This post follows an antibody Fv, a heavy-chain and light-chain variable pair, through a series of changes aimed at a putative glycoprotein/receptor from Gammaproteobacteria. Every structure and every outcome here was computed by a prediction model, not measured, so real binding may differ.

Target sequence: MNNAAGILQYCAKQKLASVTDAENIKNQVLEKAGLNSEEQKEDTNYLDGIQGLLKTKDGQQLNLDNIGTTPLAEKVKTKACDLVLKQGLNFIS
Starting design: VH: EVQLVESGGGLVQPGGSLRLSCAASGYTISSYETNWVRQAPGKGLEWVGDIDGKTGATNYNQNFKDRFTISRDKSKNTAYLQMNSLRAEDTAVYYCARDPRVSGFGIEDMYWGQGTLVTVSS VL: DIQMTQSPSSLSASVGDRVTITCRASESISGDILRVLNWFQQKPGKAPKLLIYSASRLQSGVPSRFSGSGSGTDFTLTISSLQPEDFATYYCHQEDVYGWAFGQGTKVEIK

Co-folded model of the target and the binder:
Amino acid sequence: MNNAAGILQYCAKQKLASVTDAENIKNQVLEKAGLNSEEQKEDTNYLDGIQGLLKTKDGQQLNLDNIGTTPLAEKVKTKACDLVLKQGLNFIS
Amino acid sequence: EVQLVESGGGLVQPGGSLRLSCAASGYTISSYETNWVRQAPGKGLEWVGDIDGKTGATNYNQNFKDRFTISRDKSKNTAYLQMNSLRAEDTAVYYCARDPRVSGFGIEDMYWGQGTLVTVSS
Amino acid sequence: DIQMTQSPSSLSASVGDRVTITCRASESISGDILRVLNWFQQKPGKAPKLLIYSASRLQSGVPSRFSGSGSGTDFTLTISSLQPEDFATYYCHQEDVYGWAFGQGTKVEIK
Repeated sequence: MNNAAGILQYCAKQKLASVTDAENIKNQVLEKAGLNSEEQKEDTNYLDGIQGLLKTKDGQQLNLDNIGTTPLAEKVKTKACDLVLKQGLNFIS
Repeated sequence: EVQLVESGGGLVQPGGSLRLSCAASGYTISSYETNWVRQAPGKGLEWVGDIDGKTGATNYNQNFKDRFTISRDKSKNTAYLQMNSLRAEDTAVYYCARDPRVSGFGIEDMYWGQGTLVTVSS
Repeated sequence: DIQMTQSPSSLSASVGDRVTITCRASESISGDILRVLNWFQQKPGKAPKLLIYSASRLQSGVPSRFSGSGSGTDFTLTISSLQPEDFATYYCHQEDVYGWAFGQGTKVEIK
């Protein structure tokens, strides 16, 4: 779930989902996982890089920031954010 | 109020073409993915493909990618399914559906149209 | 493409029965945050209705007698006490960044 929180922060910063919803769900994911997102405020640029990372189904890491800006890449980014939000909702329930 | 209405179904001969419309109201299609799903008589649901309303990017079930094309027109708030080289097995009710997004600590309602029947027969 | 296989294809049950429907995915869904498993209900002549999203989350307005569970490749929809309005066909559904996939459906009929 650490990857989920990082992805949700990326989604909020890139406005790929509702900023309020992505941040609220991210914060509750971190709280349930025993992590505190406020501990690393001065590391925001580092967290942005980590927050954009996700694993594909074959275990490779994919950085959302590096898949480009084509129409298909933007569709993938938006859908990835929606899927991770649903997983976050399930985790915090 | 959110509503989707499919239209354009009807009787068509094998090898023919047909364009289905999915007219949306109560929301802007450019903020959502729209999916096309079909159901042959007495059979299960089959995903046809989708379109991102913002960018127009699409994905297809591999069974249809050579014959079916999904598009949208933002100014008409409408998505389209263009079907070519139709076969008898394409006979089905065709639905469009708005992919729901997360809102608050839940997800939006999923909205479907009523469906439009396509019959492919000699 | 991921394949979803439901079991059973149909079942007969009485009002008040506990009903269990299973869905097996051809690839693991567990541990992949980009794959979401959902359940739909469909009555004849109607569009499908979302019951459960993200394996176990109940959609708003869905009665609490419906529940979902599972992980990996094996997922379950349970109806704890079948009601007359629950006689329908149920579909499992997987979504990822590339689209949707449905199971073949399970028809629940009155005994």

Residues are numbered sequentially along each chain. The starting design sat mainly on the target's helices. Four of the target's lysines shaped the site. In the heavy chain, Glu33 and Asp50 formed salt bridges with target Lys75, and Asp99 formed one with target Lys79. Heavy-chain Arg101 reversed the pattern, pairing with target Asp82, while Val102 and Phe105 covered greasy ground around target Leu89. In the light chain, Glu95 bridged target Lys79 and Lys86, Ile33, Leu34, Val36 and Val97 supplied nonpolar contacts, and Ser54, Ser56 and Arg57 hydrogen-bonded near target Asn90. This was the first incumbent, the design each trial had to beat.

## Trial 1: heavy-chain D52K, D99M and V102R

Taken on their own, these three changes appeared to disfavor binding, by a large predicted margin, and the incumbent stayed. Asp52 had rested against target Lys75, Asp99 had paired with target Lys79, and Val102 had covered target Leu85 and Leu89. The model found no dependable placement for the variant, so its new contacts can't be read. A likely factor is charge: Lys52 would bring a positive group towards a lysine.

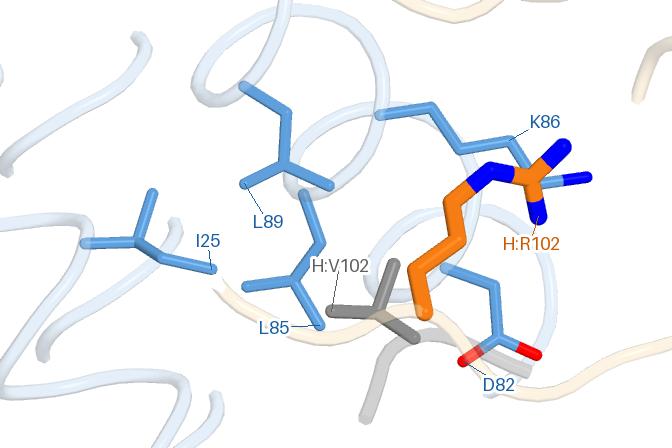
Heavy-chain V102R near target Asp82, Leu85 and Leu89, laid onto the earlier design's pose, with the old side chain gray, the new one orange and the target blue. These views use one predicted model apiece and draw its polar contacts as dashes; only those that persist from model to model count as bonds in the text.

## Trial 2: heavy-chain G104N with light-chain L34F

With G104N and L34F installed, the binder was predicted to prove roughly equivalent, so the incumbent stayed. Asn104 kept the backbone hydrogen bond to target Asp21 and added side-chain contact there. Phe34 still touched target Leu54 but lost target Ala80. Heavy-chain Arg101 also dropped its bond to the backbone of target Leu16. Both new residues probably suited their surroundings well enough for gains and losses to offset.

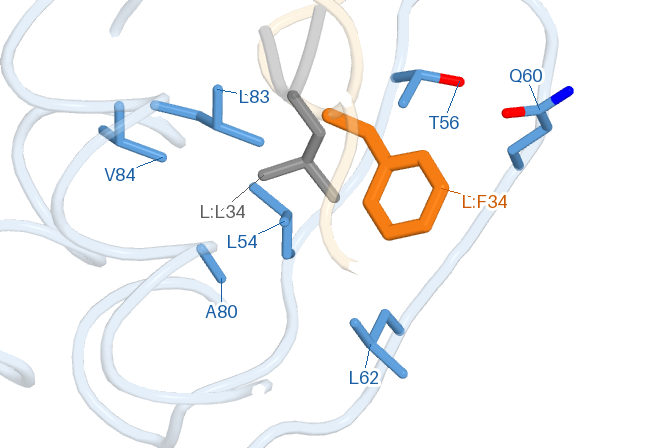
Light-chain L34F beside target Leu54, Leu62, Ala80 and Leu83.

## Trial 3: heavy-chain D99S with light-chain D32G and E95S

What was modeled here was D99S, D32G and E95S together, and they appeared to impair binding to the target severely. The incumbent stayed. Asp99 had paired with target Lys79, Glu95 with target Lys79 and Lys86, and light-chain Asp32 had lain against target Lys57. No trustworthy pose emerged for the variant. The set removed three negative charges facing lysines, a plausible cause, though the blame can't be divided.

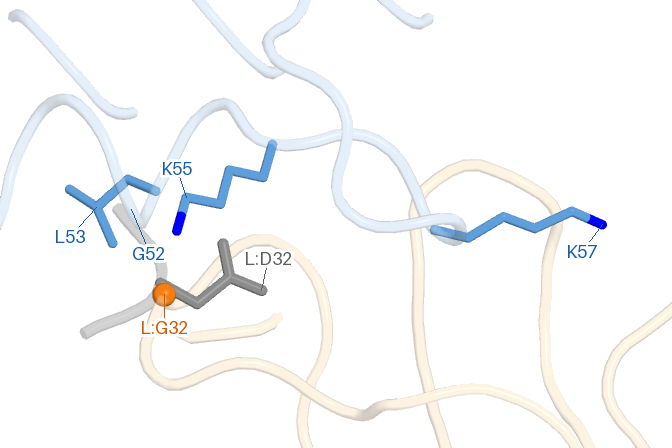
Light-chain D32G near target Lys55 and Lys57.

## Trial 4: heavy-chain D99Q with light-chain D32N

Applied to the incumbent, D99Q and D32N together strongly disfavored binding in the prediction, and the incumbent stayed. Each change swapped an acid for its neutral or near-neutral relative, at Asp99 by target Lys79 and at Asp32 by target Lys57. Again the model gave no reliable pose. Gln and Asn are polar but uncharged, so neither can form a salt bridge with lysine, which may be the reason.

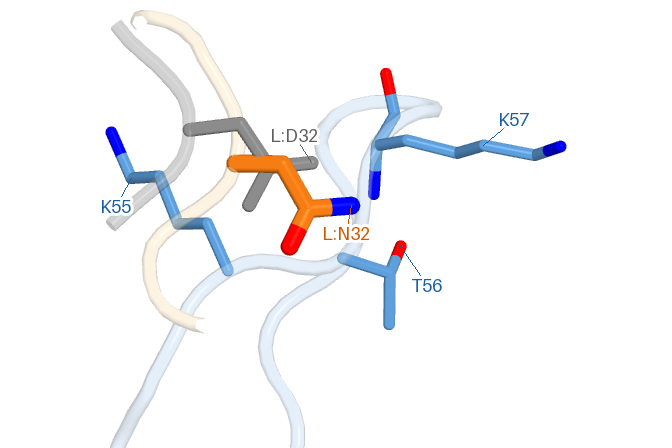
Light-chain D32N near target Lys55, Thr56 and Lys57, laid onto the earlier design's pose.

## Trial 5: heavy-chain D52T with light-chain R57N and E95G

D52T, R57N and E95G were evaluated for their joint effect on binding to the target, and the predicted call was unfavorable. The incumbent stayed. Thr52 held target Lys75 through a hydrogen bond, and Asn57 bonded to target Asn90 and Ser93 in place of Arg57's link to the backbone of target Leu89. Gly95 only grazed target Leu83, giving up Glu95's two salt bridges. That lost charge probably mattered, but the trial doesn't isolate it.

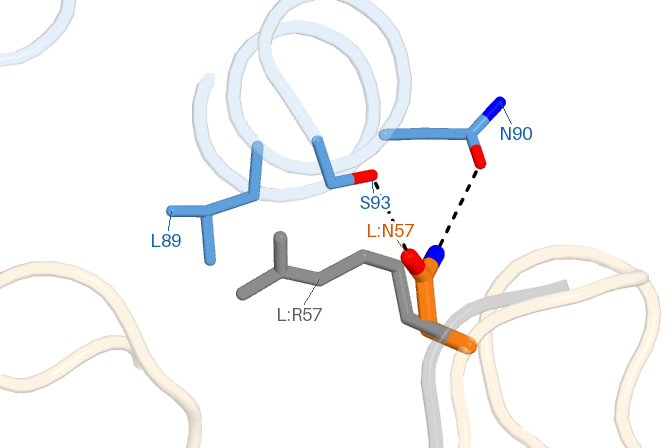
Light-chain R57N with target Leu89, Asn90 and Ser93.

## Trial 6: heavy-chain I51W with light-chain R35E

Taken on their own, I51W and R35E appeared to disfavor binding in the model, and the incumbent stayed. Arg35 had sat uncomfortably close to target Lys57, positive against positive. Glu35 turned that into a salt bridge and kept the backbone bond to target Gln87. Trp51 lost Ile51's faint touch on target Lys75, and heavy-chain Arg101 lost its links to target Leu16 and Asp82. Trp's bulk may have disturbed the loops, but the contacts don't settle it.

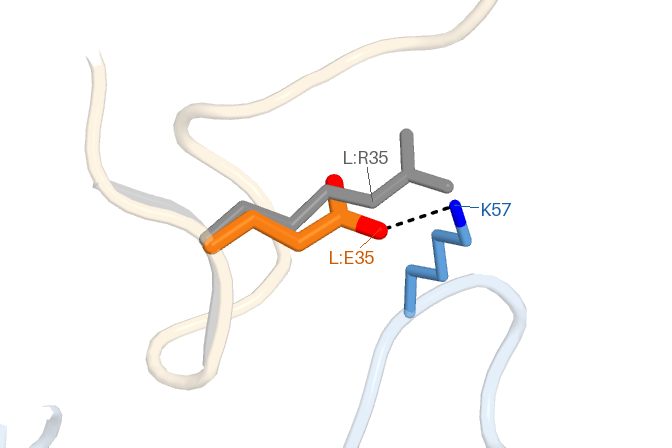
Light-chain R35E facing target Lys57.

## Trial 7: heavy-chain N59V and R101Y

With N59V and R101Y installed, the binder was expected to prove about equivalent, so the incumbent stayed. Val59 rested more firmly against target Lys75 than Asn59 had. Tyr101 gave up Arg101's salt bridge with target Asp82 and its bond to the backbone of target Leu16, yet still lay against Asp82. Tyr's size may have let it keep useful contact there without a charge.

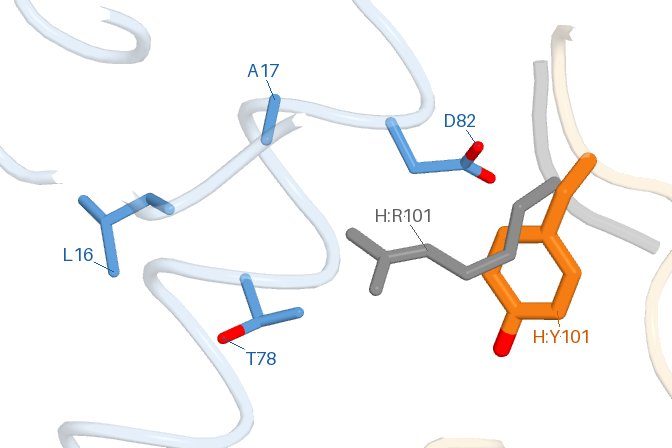
Heavy-chain R101Y with target Leu16, Ala17, Thr78 and Asp82.

## Trial 8: heavy-chain E33V, D50I and T58Y

What was modeled in this case was E33V, D50I and T58Y, and they appeared to impair binding to the target by a wide margin. The incumbent stayed. Glu33 and Asp50 had both formed salt bridges with target Lys75. Val33 and Tyr58 had no steady contact with the target, and Ile50 merely brushed Lys75. Removing both acids left that lysine without a charged partner, the likeliest explanation.

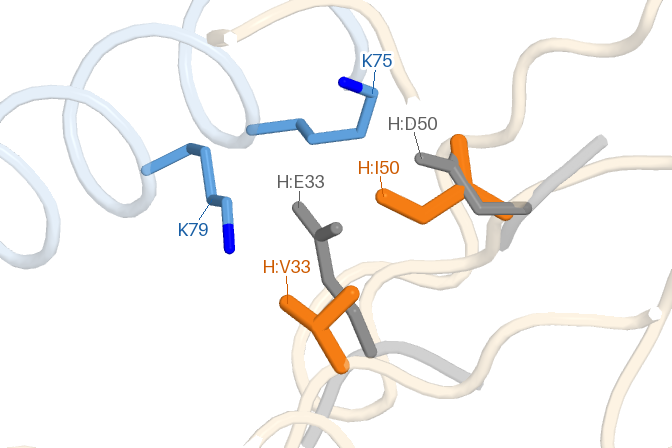
Heavy-chain E33V and D50I near target Lys75 and Lys79.

## Trial 9: heavy-chain R101N and V102R with light-chain L34F

Applied to the incumbent, R101N, V102R and L34F were predicted to disfavor binding heavily, and the incumbent stayed. Asn101 scarcely met target Asp82. Arg102 took over the salt bridge with Asp82 but left target Leu89, and heavy-chain Phe105 lost several neighbors. Phe34 gained target Leu62. Putting a charged side chain where Val102 had covered leucines probably cost more than the relocated salt bridge returned.

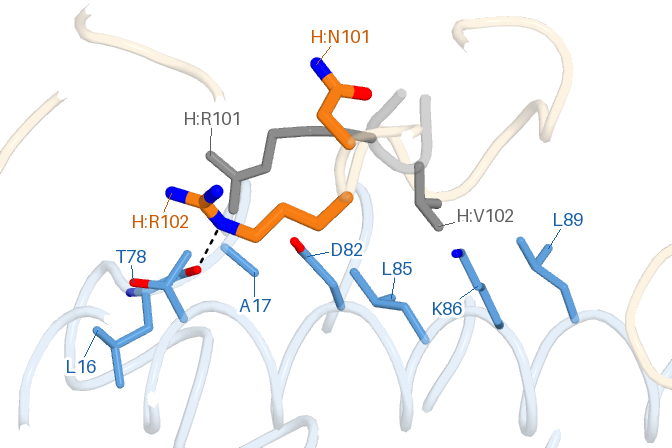
Heavy-chain R101N and V102R with target Asp82, Leu85 and Leu89.

## Trial 10: heavy-chain G104Y and I107L

G104Y and I107L were evaluated for their effect on binding to the target, and the predicted call was favorable. Both were carried forward in a new incumbent. Tyr104 kept the backbone bond to target Asp21 and added contact with Asp21 and Asn24. Leu107 stayed against target Lys86, as Ile107 had. Phe105 lost some contacts nearby. The larger, aromatic Tyr probably added useful surface, though the two changes weren't separated.

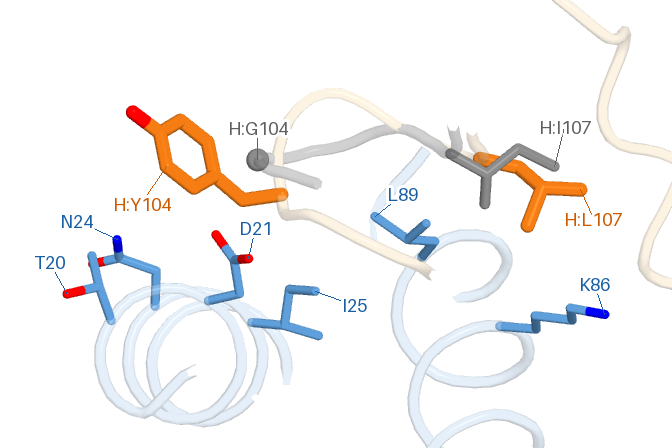
Heavy-chain G104Y and I107L with target Asp21, Asn24 and Lys86.

## Trial 11: heavy-chain V102M with light-chain L34F and E95Y

Taken on their own, V102M, L34F and E95Y appeared to disfavor binding strongly in the prediction, so the incumbent from Trial 10 stayed. Val102 had covered target Leu85, Lys86 and Leu89, and Glu95 had bridged target Lys79 and Lys86. The variant's pose was too uncertain to read. Tyr95 carries no negative charge for those two lysines, a reasonable suspect among the three.

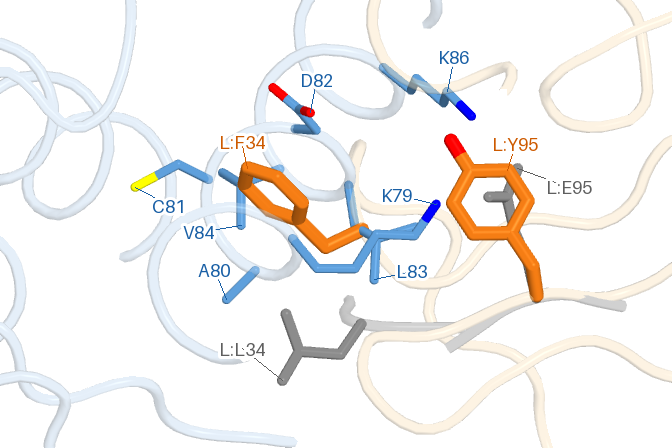
Light-chain L34F and E95Y near target Lys79, Leu83 and Lys86, laid onto the earlier design's pose.

## Trial 12: heavy-chain R101T and L107F

With R101T and L107F installed, the binder was predicted to prove a far inferior one, and the incumbent stayed. Thr101 only skimmed target Asp82, where Arg101 had formed a salt bridge. Phe107 remained against target Lys86. Thr is both uncharged and small, so it may offer Asp82 too little, unlike the bulkier Tyr101 of Trial 7.

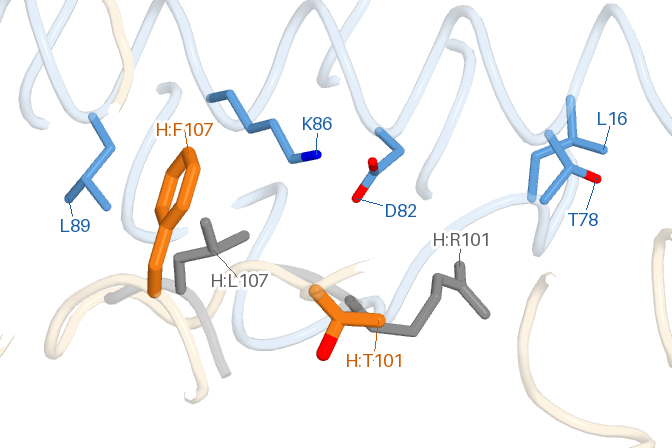
Heavy-chain R101T and L107F with target Asp82, Lys86 and Leu89.

## Trial 13: heavy-chain V102R with light-chain R57S and E95D

What was modeled here was V102R, R57S and E95D, and they appeared to impair binding to the target greatly. The incumbent stayed. Arg57 had bonded to the backbone of target Leu89, and Glu95 had bridged target Lys79 and Lys86. The model offered no pose worth interpreting. Asp95 keeps the negative charge on a shorter side chain, so charge loss there can't be the reason; Arg102 beside leucines is a likelier one.

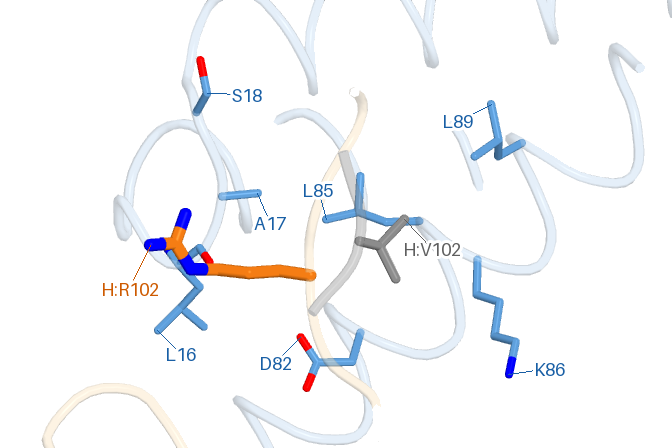
Heavy-chain V102R near target Asp82, Leu85 and Leu89.

## Trial 14: light-chain G31L, D32S and V97L

Applied to the incumbent, G31L, D32S and V97L were close to binding-neutral by prediction, so the incumbent stayed. Leu31 kept the backbone bond to target Lys57 and gained contact with Lys57 and Asp58. Ser32, like Asp32 before it, just touched target Thr56 and Gln87. Leu97 held the same neighbors as Val97: target Val76, Lys79 and Ala80. Swapping one nonpolar side chain for another probably changed little there.

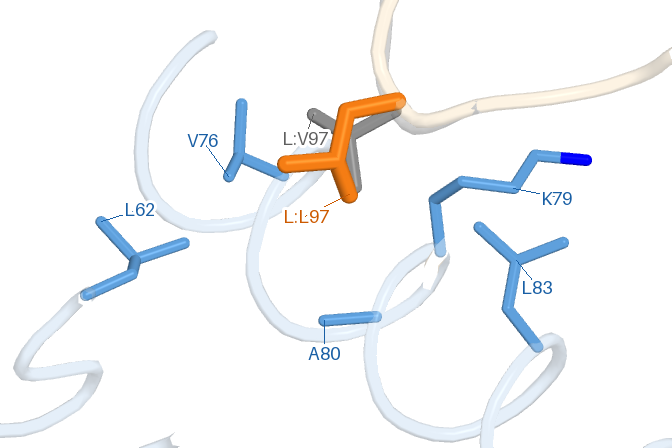
Light-chain V97L with target Val76, Lys79 and Ala80.

## Trial 15: heavy-chain N59R and S103T

N59R and S103T were evaluated for their effect on binding to the target, and the predicted call was unfavorable. The incumbent stayed. Asn59 had hydrogen-bonded to target Lys75. Arg59 instead crowded target Lys75 and Lys79, and like charges repel, which probably explains the setback. Thr103 kept Ser103's slight contacts.

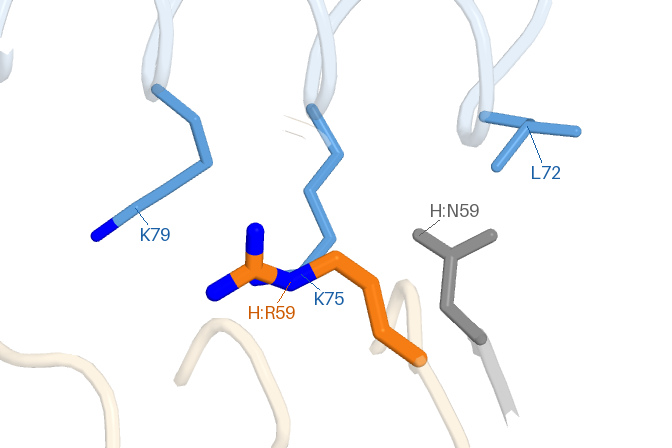
Heavy-chain N59R with target Leu72, Lys75 and Lys79.

## Trial 16: heavy-chain I51A and L107F

Taken on their own, I51A and L107F appeared to disfavor binding in the model, and the incumbent stayed. Ala51 lost Ile51's light touch on target Lys75, while Phe107 stayed against target Lys86. Light-chain Ser54 and Ser56 lost hydrogen bonds to target Gln87 and Asn90. The contacts don't show how the changes caused that.

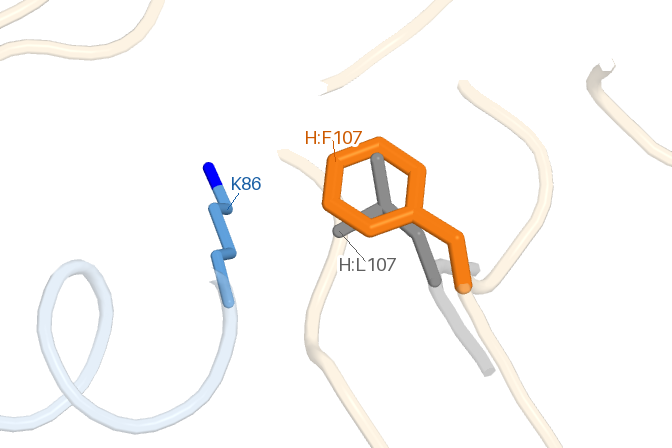
Heavy-chain L107F against target Lys86.

## Trial 17: light-chain G31D and V97T

With G31D and V97T installed, the binder was expected to prove about equivalent, and the incumbent stayed. Asp31 added a salt bridge with target Lys57 to the existing backbone bond. Thr97 kept all of Val97's neighbors. The extra charge pairing brought no clear predicted gain, and the contacts don't say why.

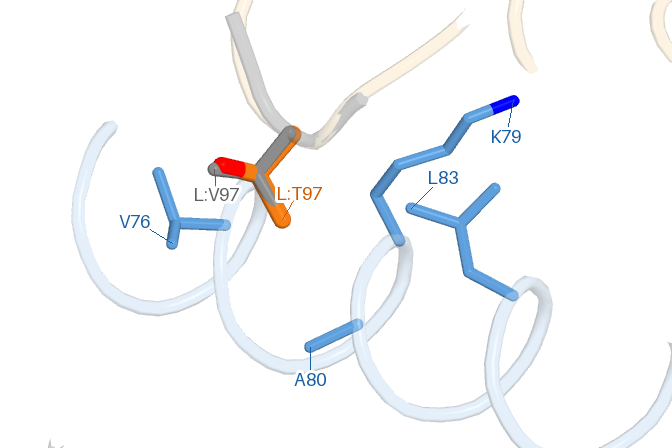
Light-chain V97T with target Val76, Lys79 and Ala80.

## Trial 18: heavy-chain E33L and G106M with light-chain I29E

What was modeled in this case was E33L, G106M and I29E, and they appeared to enhance binding to the target. All three were carried forward. Leu33 traded Glu33's salt bridge with target Lys75 for nonpolar contact with the same residue. Met106 just reached target Leu89, and Glu29 target Gln60. Phe105 gained contact with target Thr20 and Asp21. Asp50 still paired with Lys75, which may be why Glu33's charge could be spared.

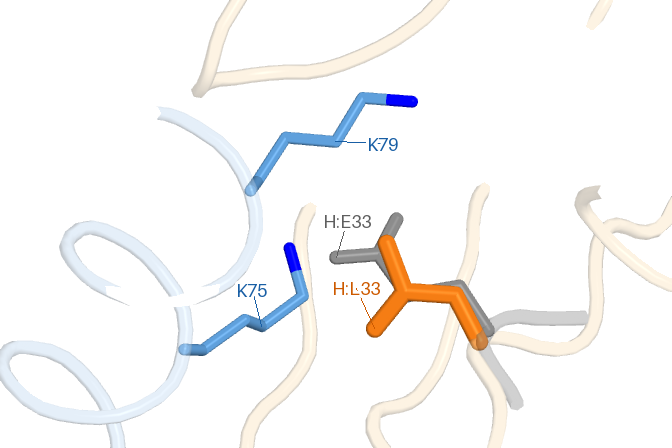
Heavy-chain E33L near target Lys75 and Lys79.

## The final design

The last incumbent was the overall best, predicted to bind better than the start. It carried heavy-chain E33L, G104Y, G106M and I107L, and light-chain I29E.

Final design: VH: EVQLVESGGGLVQPGGSLRLSCAASGYTISSYLTNWVRQAPGKGLEWVGDIDGKTGATNYNQNFKDRFTISRDKSKNTAYLQMNSLRAEDTAVYYCARDPRVSYFMLEDMYWGQGTLVTVSS VL: DIQMTQSPSSLSASVGDRVTITCRASESESGDILRVLNWFQQKPGKAPKLLIYSASRLQSGVPSRFSGSGSGTDFTLTISSLQPEDFATYYCHQEDVYGWAFGQGTKVEIK

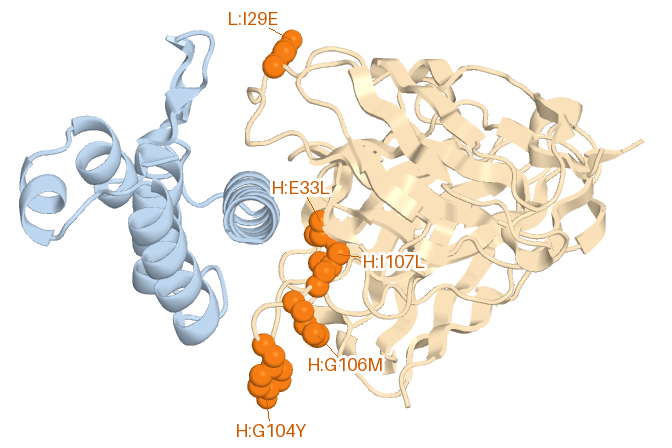
The whole final complex, with the target pale blue, the binder pale orange and the side chains that differ from the start as orange spheres.

## What this target wants from a binder

The predictions favor acids facing the target's lysines: heavy-chain Asp50 for Lys75, heavy-chain Asp99 for Lys79, and light-chain Glu95 for Lys79 and Lys86. Every trial that altered one of these fell behind, though always alongside other changes. Heavy-chain position 33 could be nonpolar while Asp50 remained, and position 59 seemed to accept Asn or Val better than Arg.

Heavy-chain position 102 appears to want a modest nonpolar residue over target Leu85 and Leu89; Arg and Met there appeared only in sharply worse combinations. Position 101 seems to need reach towards target Asp82, from Arg or perhaps Tyr, not a small side chain. Tyr at 104 and Leu at 107 came with a gain, while Phe at 107 appeared only in losing pairs.

Light-chain positions 31 and 97 looked tolerant. The main things to avoid are positive charge near target Lys75 and loss of the acids that face the lysines.